# Editing a minibinder against a MarR family regulator

The target was a DNA-binding MarR family transcriptional regulator from Geodermatophilaceae.

Target sequence: MAEPGDGRDPGAGLPPWLAEDPAGIPAYALARAGAAVNALFARQLATVGLRPHTFVVLVHLSRASTLTSAELARRLQLTPQSMSALLHGLVDAGWVERPEAVRRGQRVEVHLTAAGHQALLAAGPVLAELGRPAVLGLTESEVATLAGLLERVLDAVQPLAGPGAADGPQPNPGPADIPG

Starting binder sequence: MGEEKTEEEKERDRLFDRALERFTSALAQQNRAENSGDSGDAAIRAILSLVIAESALSLAFFLIEKQ

Predicted structure:
């Protein structure tokens, strides 16, 4: 309504970068680039039959000797029902084995099959191709710097995004000096 | 049986595990924001998407080195 006609007093009210180009607003530029890259990564994962949740399950299983469905659900912060459905899909694909419990309460470990290991390895080149400097227009040094900057940005915004900030201790509990 | 990892190998393992933790945590936060009925900021959700993609790329580099 009042618009820009507030008495011809330039320089008041708005930062210059906010008034001119949304691409110059760091948080919004970051949000737009992130959505585009994430959509591209999800599409590339799909070419080898994976989704982010199935991919991360396979990576966790490749790094640990064995995990139970409950441990995976806790790490991924999924309900037991959601985790069970995810694992059924992986079992159906032949990528994961989940032996049936003989007794109630028996520890039933989930582990990666040889085919699951191959599916995980197939994801590496697909995802790495998107990260090559030529594809993203970035050098390897710039990618490394970006990774660190993104971690700092996430640490700054996670407390603002909601309760619990995932499942870890917050890196900055408030005081100036952080113990470590 | 007595092989010891170099300090460089230990550092790469720590970086890989940290990338996995970042990927897992960001994915979980994104999933919670979707289940809570769009209560989160759209810009924050997009930032989480970027962290997910970046950490997946870090994981990809490690997976290729293991081949």
């Amino acid at each position: 309504m009042a618009e820009p006609g507030d008495g011809r007093d330039p320089g008041a009210g708005l930062p210059p970068w906010l008034a001119e180009d949304p691409a110059g607003i760091p948080a919004y530029a970051l949000a737009r680039a992130g959505a585009a890259v994430n959509a591209l990564f999800a599409r590339q994962l799909a070419t080898v039959g994976l989704r982010p949740h199935t991919f991360v399950v396979l990576v966790h299983l490749s790094r640990a000797s064995t995990l139970t469905s409950a441990e995976l659900a806790r790490r991924l912060q999924l309900t037991p029902q959601s985790m069970s459905a995810l694992l059924h899909g992986l079992v159906d694909a032949g990528w994961v084995e989940r032996p049936e419990a003989v007794r109630r309460g028996q520890r039933v470990e989930v582990h990666l099959t040889a085919a699951g290991h191959q599916a995980l390895l197939a994801a590496g080149p697909v995802l790495a191709e998107l990260g090559r400097p030529a594809v993203l227009g970035l050098t390897e040094s710039e990618v490394a710097t970006l990774a660190g900057l993104l971690e700092r940005v996430l640490d700054a915004v996670q407390p603002l995004a909601g309760p619990g900030a995932a499942d870890g201790p917050q890196p900055n509990p408030g005081p100036a000096d952080i113990p470590g | 049986m007595g092989e010891e990892k170099t300090e460089e190998e230990k550092e790469r393992d720590r970086l890989f595990d940290r990338a996995l933790e970042r990927f897992t945590s960001a994915l979980a936060q994104q999933n919670r924001a979707e289940n809570s009925g769009d209560s989160g900021d759209a810009a924050i959700r997009a930032i989480l998407s970027l962290v997910i993609a970046e950490s997946a790329l870090s994981l990809a580099f490690f997976l290729i080195e293991k081949q």

Every structure and change in binding described here was predicted, not measured.

## The contact faces of the binder's helices

With leucine in place of Phe16 and glutamate in place of Ala60, the binder's predicted hold on the target loosened. Phe16 had rested on target Val59 and Arg63, and Ala60 on target Gly124, Leu127 and Ala128. The variant could not be placed reliably, perhaps because a charged side chain suited that close, nonpolar patch poorly. The starting binder remained the reference, the best design so far, on which each new design was built and judged.

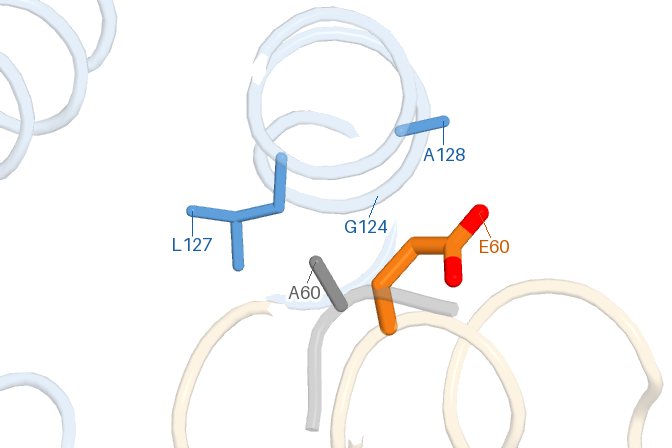
Glutamate (orange) in place of binder Ala60 (gray), with target Gly124, Leu127 and Ala128 (blue). Only one of the repeated predictions is pictured each time, with dashes for its possible hydrogen bonds; the description keeps to bonds found in a majority of the models.

Binding was next computed for asparagine in place of Leu48 and phenylalanine in place of Ala53, and the result was a gain over the reference. Position 48 only grazed target Leu154 either way. Ala53 had scarcely reached target Val37, whereas the ring lay against Val37, Phe41, Leu130 and Leu136. Filling that hydrophobic hollow plausibly helped, though neither edit was tried alone. Both were kept.

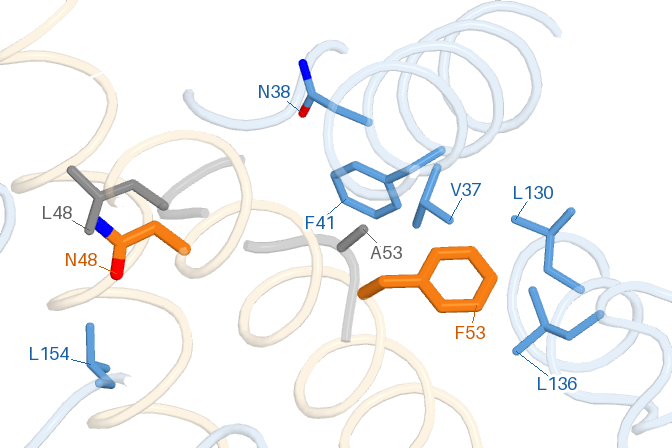
Phenylalanine in place of Ala53 and asparagine in place of Leu48, with target Val37, Phe41, Leu130, Leu136 and Leu154.

Proline in place of Asp17 and glutamine in place of Arg22 sent predicted binding far below the reference. The old residues had formed salt bridges with target Arg63 and Glu151, respectively, and no dependable complex emerged for the variant. Besides removing a charge, proline may have distorted the first helix, since it lacks a backbone amide hydrogen. Both edits were dropped.

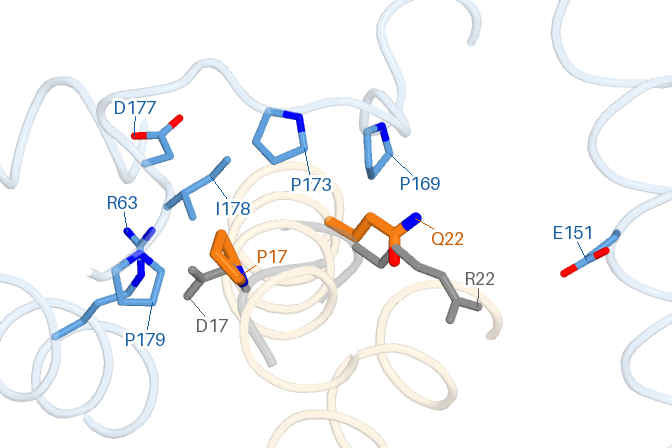
Proline in place of Asp17 and glutamine in place of Arg22, with target Arg63 and Glu151.

With glutamate in place of Leu15 and arginine in place of Glu54, the modelled affinity improved. Position 15 had no lasting target contact in either form. Glu54 had leaned on target Ala147, while arginine just reached target Glu151, possibly a better match of charges. Elsewhere, binder Ser49 traded packing for a hydrogen bond with target Asn38, and binder Ile47 lost target Leu30 and Val153. This design became the reference.

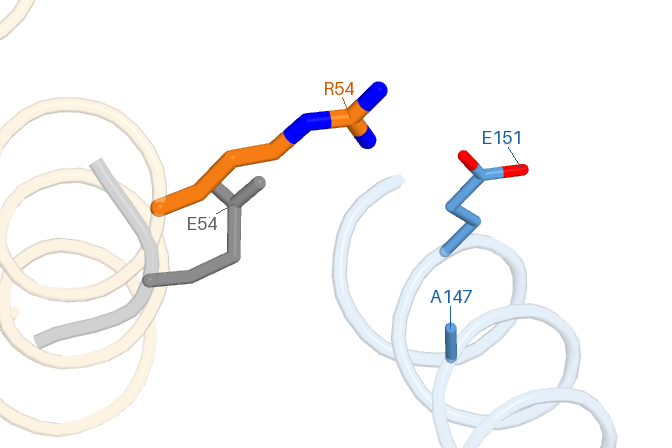
Arginine in place of Glu54, with target Ala147 and Glu151.

## Around target Val56 and His60

By prediction, histidine in place of Thr24 and methionine in place of Leu27 made binding much weaker. Thr24 had hydrogen-bonded to target His60 and touched Leu76, while Leu27 had nestled against target Pro52, His53 and Val56. The longer side chains may not have fitted, but the variant's placement was too uncertain to tell. Neither was retained.

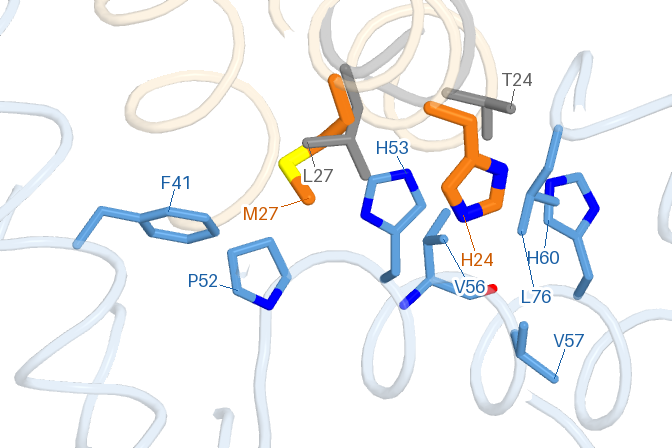
Histidine in place of Thr24 and methionine in place of Leu27, overlaid on the earlier pose, with target Pro52, His53, Val56, His60 and Leu76.

Glutamine in place of Leu20, leucine in place of Phe23 and alanine in place of Leu50 gave a binder expected to be far inferior to the reference. Gln20 kept target Val59 and His60, adding Arg63 and a hydrogen bond to His60. However, position 23 lost target Phe41, and position 50 lost target Leu154. Reduced hydrophobic burial probably outweighed the new bond, and the design was discarded.

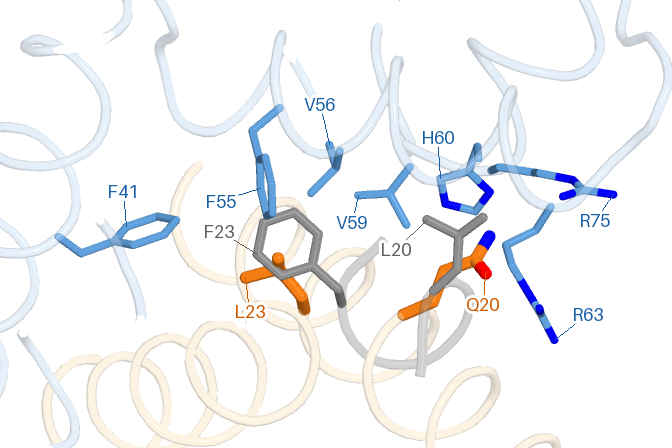
Glutamine in place of Leu20 and leucine in place of Phe23, with target Phe41, Phe55, Val56, Val59, His60 and Arg63.

## Between target Leu30, Asn38 and Leu150

With phenylalanine in place of Ala46 and valine in place of Leu57, the computed grip on the target slackened. The ring kept target Leu30 and exchanged Ala31 for Leu150 and Val153, while valine kept target Gly131 but lost Leu130. These contacts did not clearly explain the decline, and the reference stood.

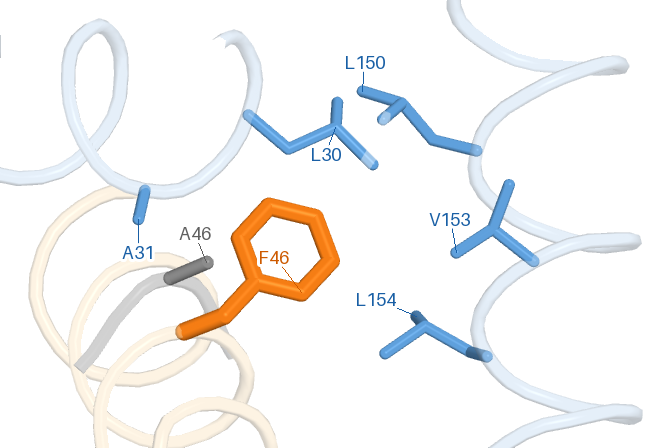
Phenylalanine in place of Ala46, with target Leu30, Ala31, Leu150 and Val153.

When valine in place of Ile47 and glycine in place of Ala56 were examined, the result was a predicted gain in binding. Position 47 shifted from target Val157 and Gln158 to Leu154, and glycine only skimmed target Phe41, where alanine had packed. Binder Phe61 also gained contact with target Ala128. The smaller residues may have let the second helix settle differently. Both were carried forward.

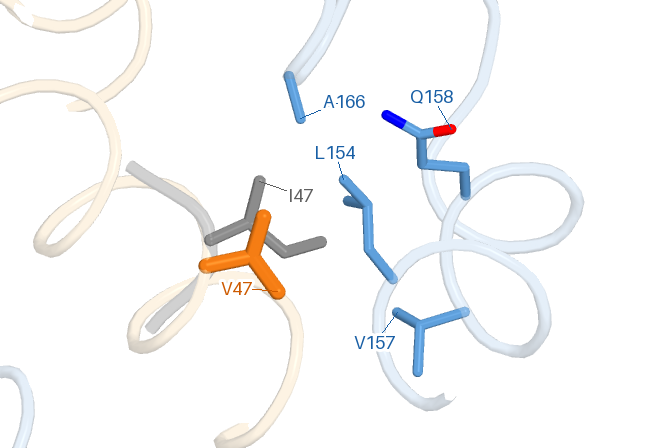
Valine in place of Ile47, with target Leu154, Val157 and Gln158.

Aspartate in place of Glu4 and phenylalanine in place of Gln30 left modelled binding about level with the reference. Position 4, in a loop, made no persistent target contact. The ring lay on target Asn38, which glutamine had only brushed, but a polar partner probably offered it little. Neither edit was adopted.

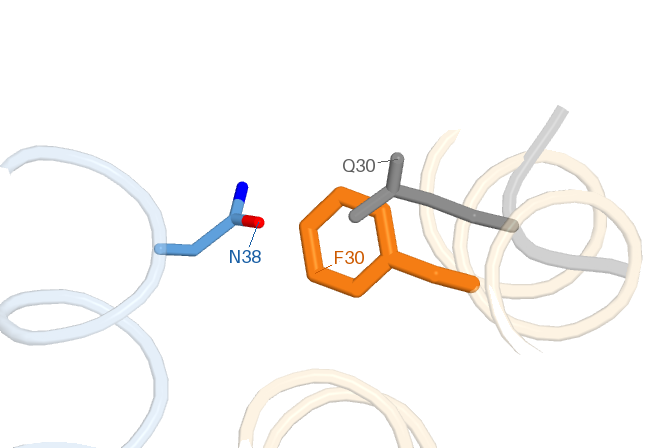
Phenylalanine in place of Gln30, with target Asn38.

For leucine in place of Ala43, phenylalanine in place of Leu50 and valine in place of Leu57, predicted affinity rose. Leu43 kept target Val157 and added Ala27 and Leu30. Leu50 had met only target Leu150, but Phe50 also reached Leu30, Ala33, Gly34, Val37 and Leu146. Val57 gave up target Ala128. Elsewhere, binder Gln29 gained a hydrogen bond to target Gln158. Fuller packing of the nonpolar groove was the likely benefit, though no single edit could be credited. All three entered the reference.

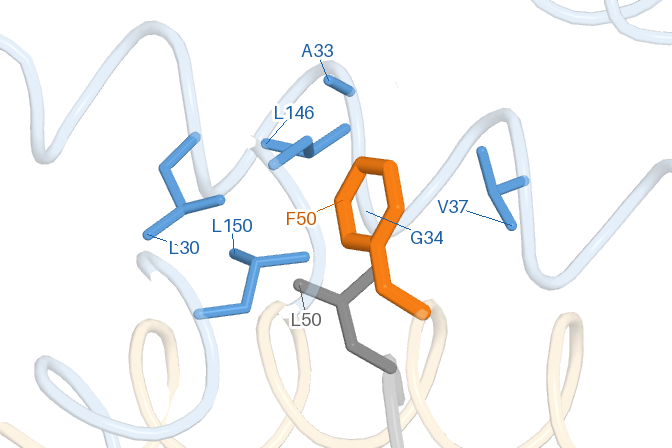
Phenylalanine in place of Leu50, with target Leu30, Ala33, Gly34, Val37, Leu146 and Leu150.

## The patch at target Gly124

With glycine in place of Ala60 and valine in place of Ile64, the predicted hold was essentially unchanged. Glycine barely reached target Gly124, Leu127 and Ala128, where alanine had sat, while valine preserved the contacts with target Gly124 and Pro125. Binder Phe50 lost target Leu146. The patch seemed to tolerate trimming, but the edits were not kept.

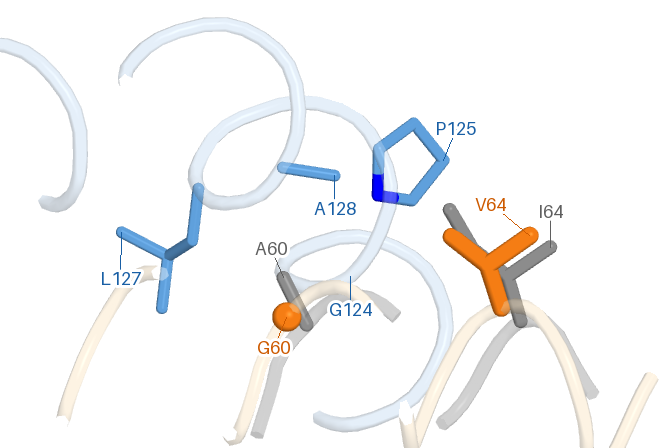
Valine in place of Ile64 and glycine in place of Ala60, with target Gly124, Pro125, Leu127 and Ala128.

Binding was computed for serine in place of Asp38, again with glycine in place of Ala60, and the result was near parity with the reference. Loop position 38 lost a faint contact with target Ala161, and glycine again thinned the packing around target Gly124. Alanine's methyl group apparently contributed little. The reference stayed as it was.

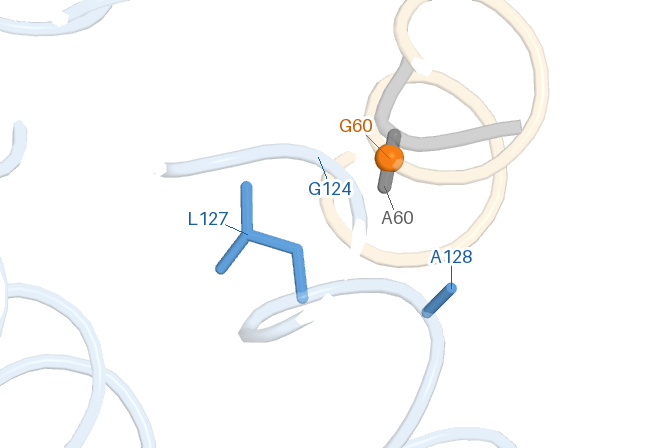
Glycine in place of Ala60, with target Gly124, Leu127 and Ala128.

## Target Arg63 and the wall at Val153

Glutamate in place of Asp17 and leucine in place of Val47 left predicted binding roughly flat. Glutamate preserved the salt bridge to target Arg63, suggesting that either acid could serve. Leucine exchanged target Leu150 for Leu30 while keeping Val153 and Leu154. Binder Gln30 gained a hydrogen bond to target Asn38, but binder Phe50 lost target Leu146. The edits were set aside.

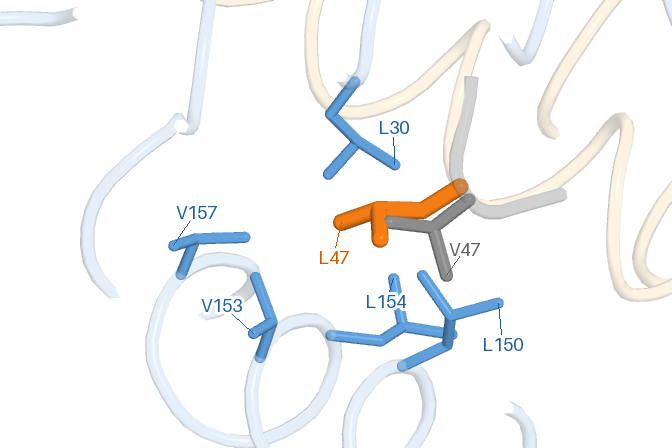
Leucine in place of Val47, with target Leu30, Leu150, Val153 and Leu154.

For leucine in place of Val47 with tryptophan in place of Lys66, computed affinity held about steady. Leucine added target Leu30 to valine's contacts. Tryptophan rested on target Ser62 and removed a positive charge that had sat near target Arg63. The contacts did not explain why these seemingly helpful changes brought no gain, and neither was kept.

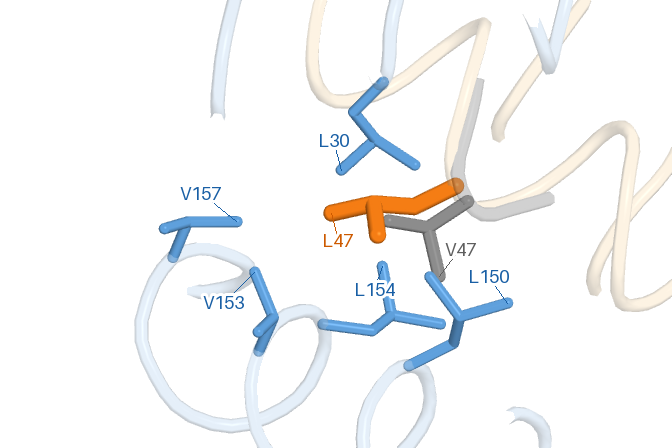
Leucine in place of Val47, with target Leu30, Leu150, Val153, Leu154 and Val157.

## Along the flanks of the interface

On the prediction, glutamate in place of Asn31 and tryptophan in place of Leu63 made binding weaker. Position 31 kept a light touch on target His53 but lost those on Leu78 and Pro171. Leu63 had packed against target Phe55 and Leu120, whereas tryptophan met Leu120 and Leu121, perhaps being too bulky for the space beside Phe55. Binder Phe50 also lost target Leu146. The design was rejected.

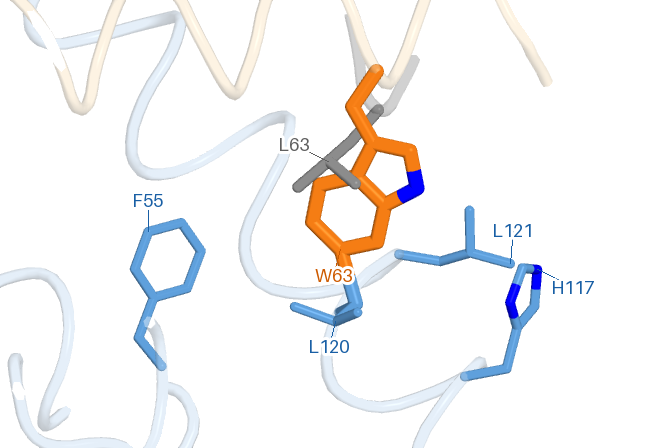
Tryptophan in place of Leu63, with target Phe55, Leu120 and Leu121.

Serine in place of Ala42 and leucine in place of Val57 gave a design expected to bind on a par with the reference. Serine brushed target Ala31, where alanine had made no stable contact. Leucine regained target Ala128 alongside Leu130 and Gly131, so either aliphatic residue seemed adequate at position 57. The reference was retained.

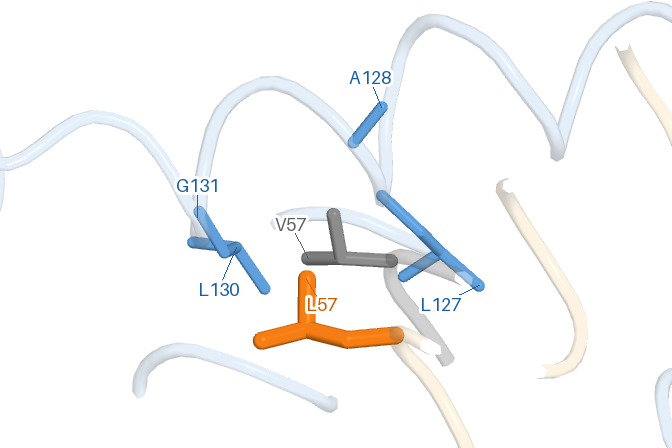
Leucine in place of Val57, with target Ala128, Leu130 and Gly131.

With tryptophan in place of Asp17 and asparagine in place of Gln30, the modelled hold loosened sharply. No trustworthy bound arrangement was found. Gln30 had only grazed target Asn38, whereas Asp17 had paired with target Arg63. The earlier proline and glutamate designs also pointed to the salt bridge, although position 17 was never edited alone. Both edits were dropped.

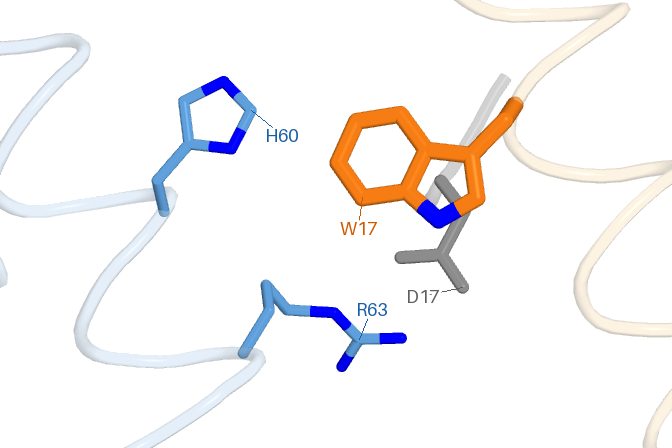
Tryptophan in place of Asp17, overlaid on the earlier pose, with target His60 and Arg63.

Glycine in place of Ala28 and glutamine in place of Arg54 were examined, and predicted binding about matched the reference. Ala28's packing on target Gln77 faded to light contact with Leu76 and Gln77. Position 54 left target Ala147 and just reached Val143. Arginine thus seemed dispensable, and any earlier benefit there may have come from removing glutamate's negative charge. Neither edit was adopted.

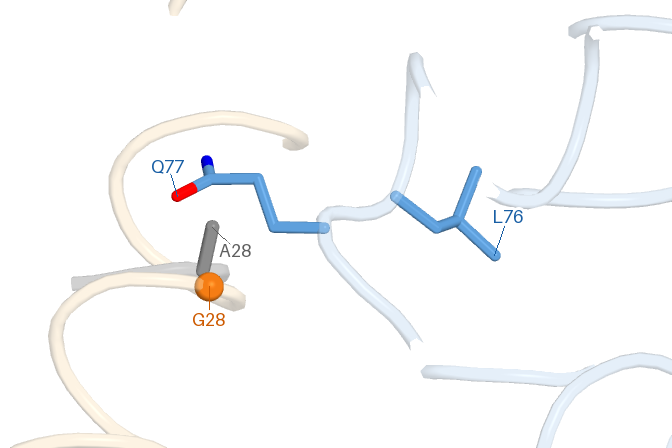
Glycine in place of Ala28, with target Leu76 and Gln77.

## The whole interface

The best design overall was the reference that emerged when Leu43, Phe50 and Val57 were introduced. It also carried Glu15, Val47, Asn48, Phe53, Arg54 and Gly56 from earlier edits. It was predicted to bind far better than the starting binder, and its interface was modelled with confidence.

Final binder sequence: MGEEKTEEEKERDREFDRALERFTSALAQQNRAENSGDSGDALIRAVNSFVIFRSGVSLAFFLIEKQ

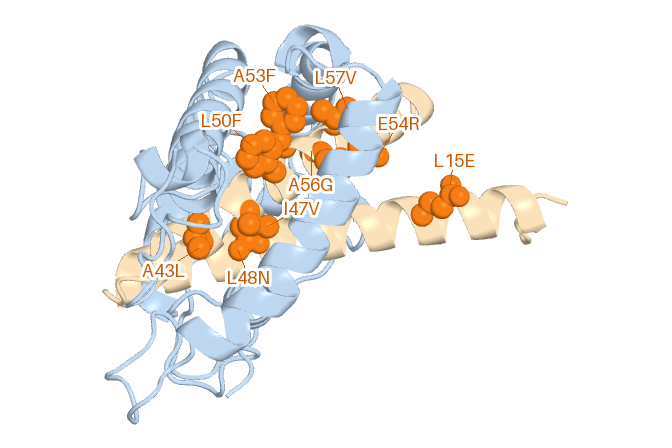
The final complex, with the target pale blue, the binder pale orange and side chains that differ from the start as orange spheres.

On the binder's second helix, the predictions favored large hydrophobic residues where the target had room: Leu43 against target Leu30 and Val157, Phe50 between target Gly34 and Leu150, and Phe53 against target Val37, Phe41 and Leu130. Valine or leucine served at binder positions 47 and 57, alanine or glycine at 60, and arginine or glutamine at 54.

On the first helix, they favored an acid at position 17 facing target Arg63, and Thr24 hydrogen-bonded to target His60. Around these, the binder's nonpolar Phe16, Leu20, Phe23 and Leu27 covered the target helix running from Pro52 to Arg63.

The predictions disfavored designs that removed the acid at binder position 17, shrank 23 and 50 while making 20 polar, lengthened 24 and 27, put a charge at 60, or placed large aromatics at 46 or 63. Because the edits came in groups, each of these warnings remained an inference.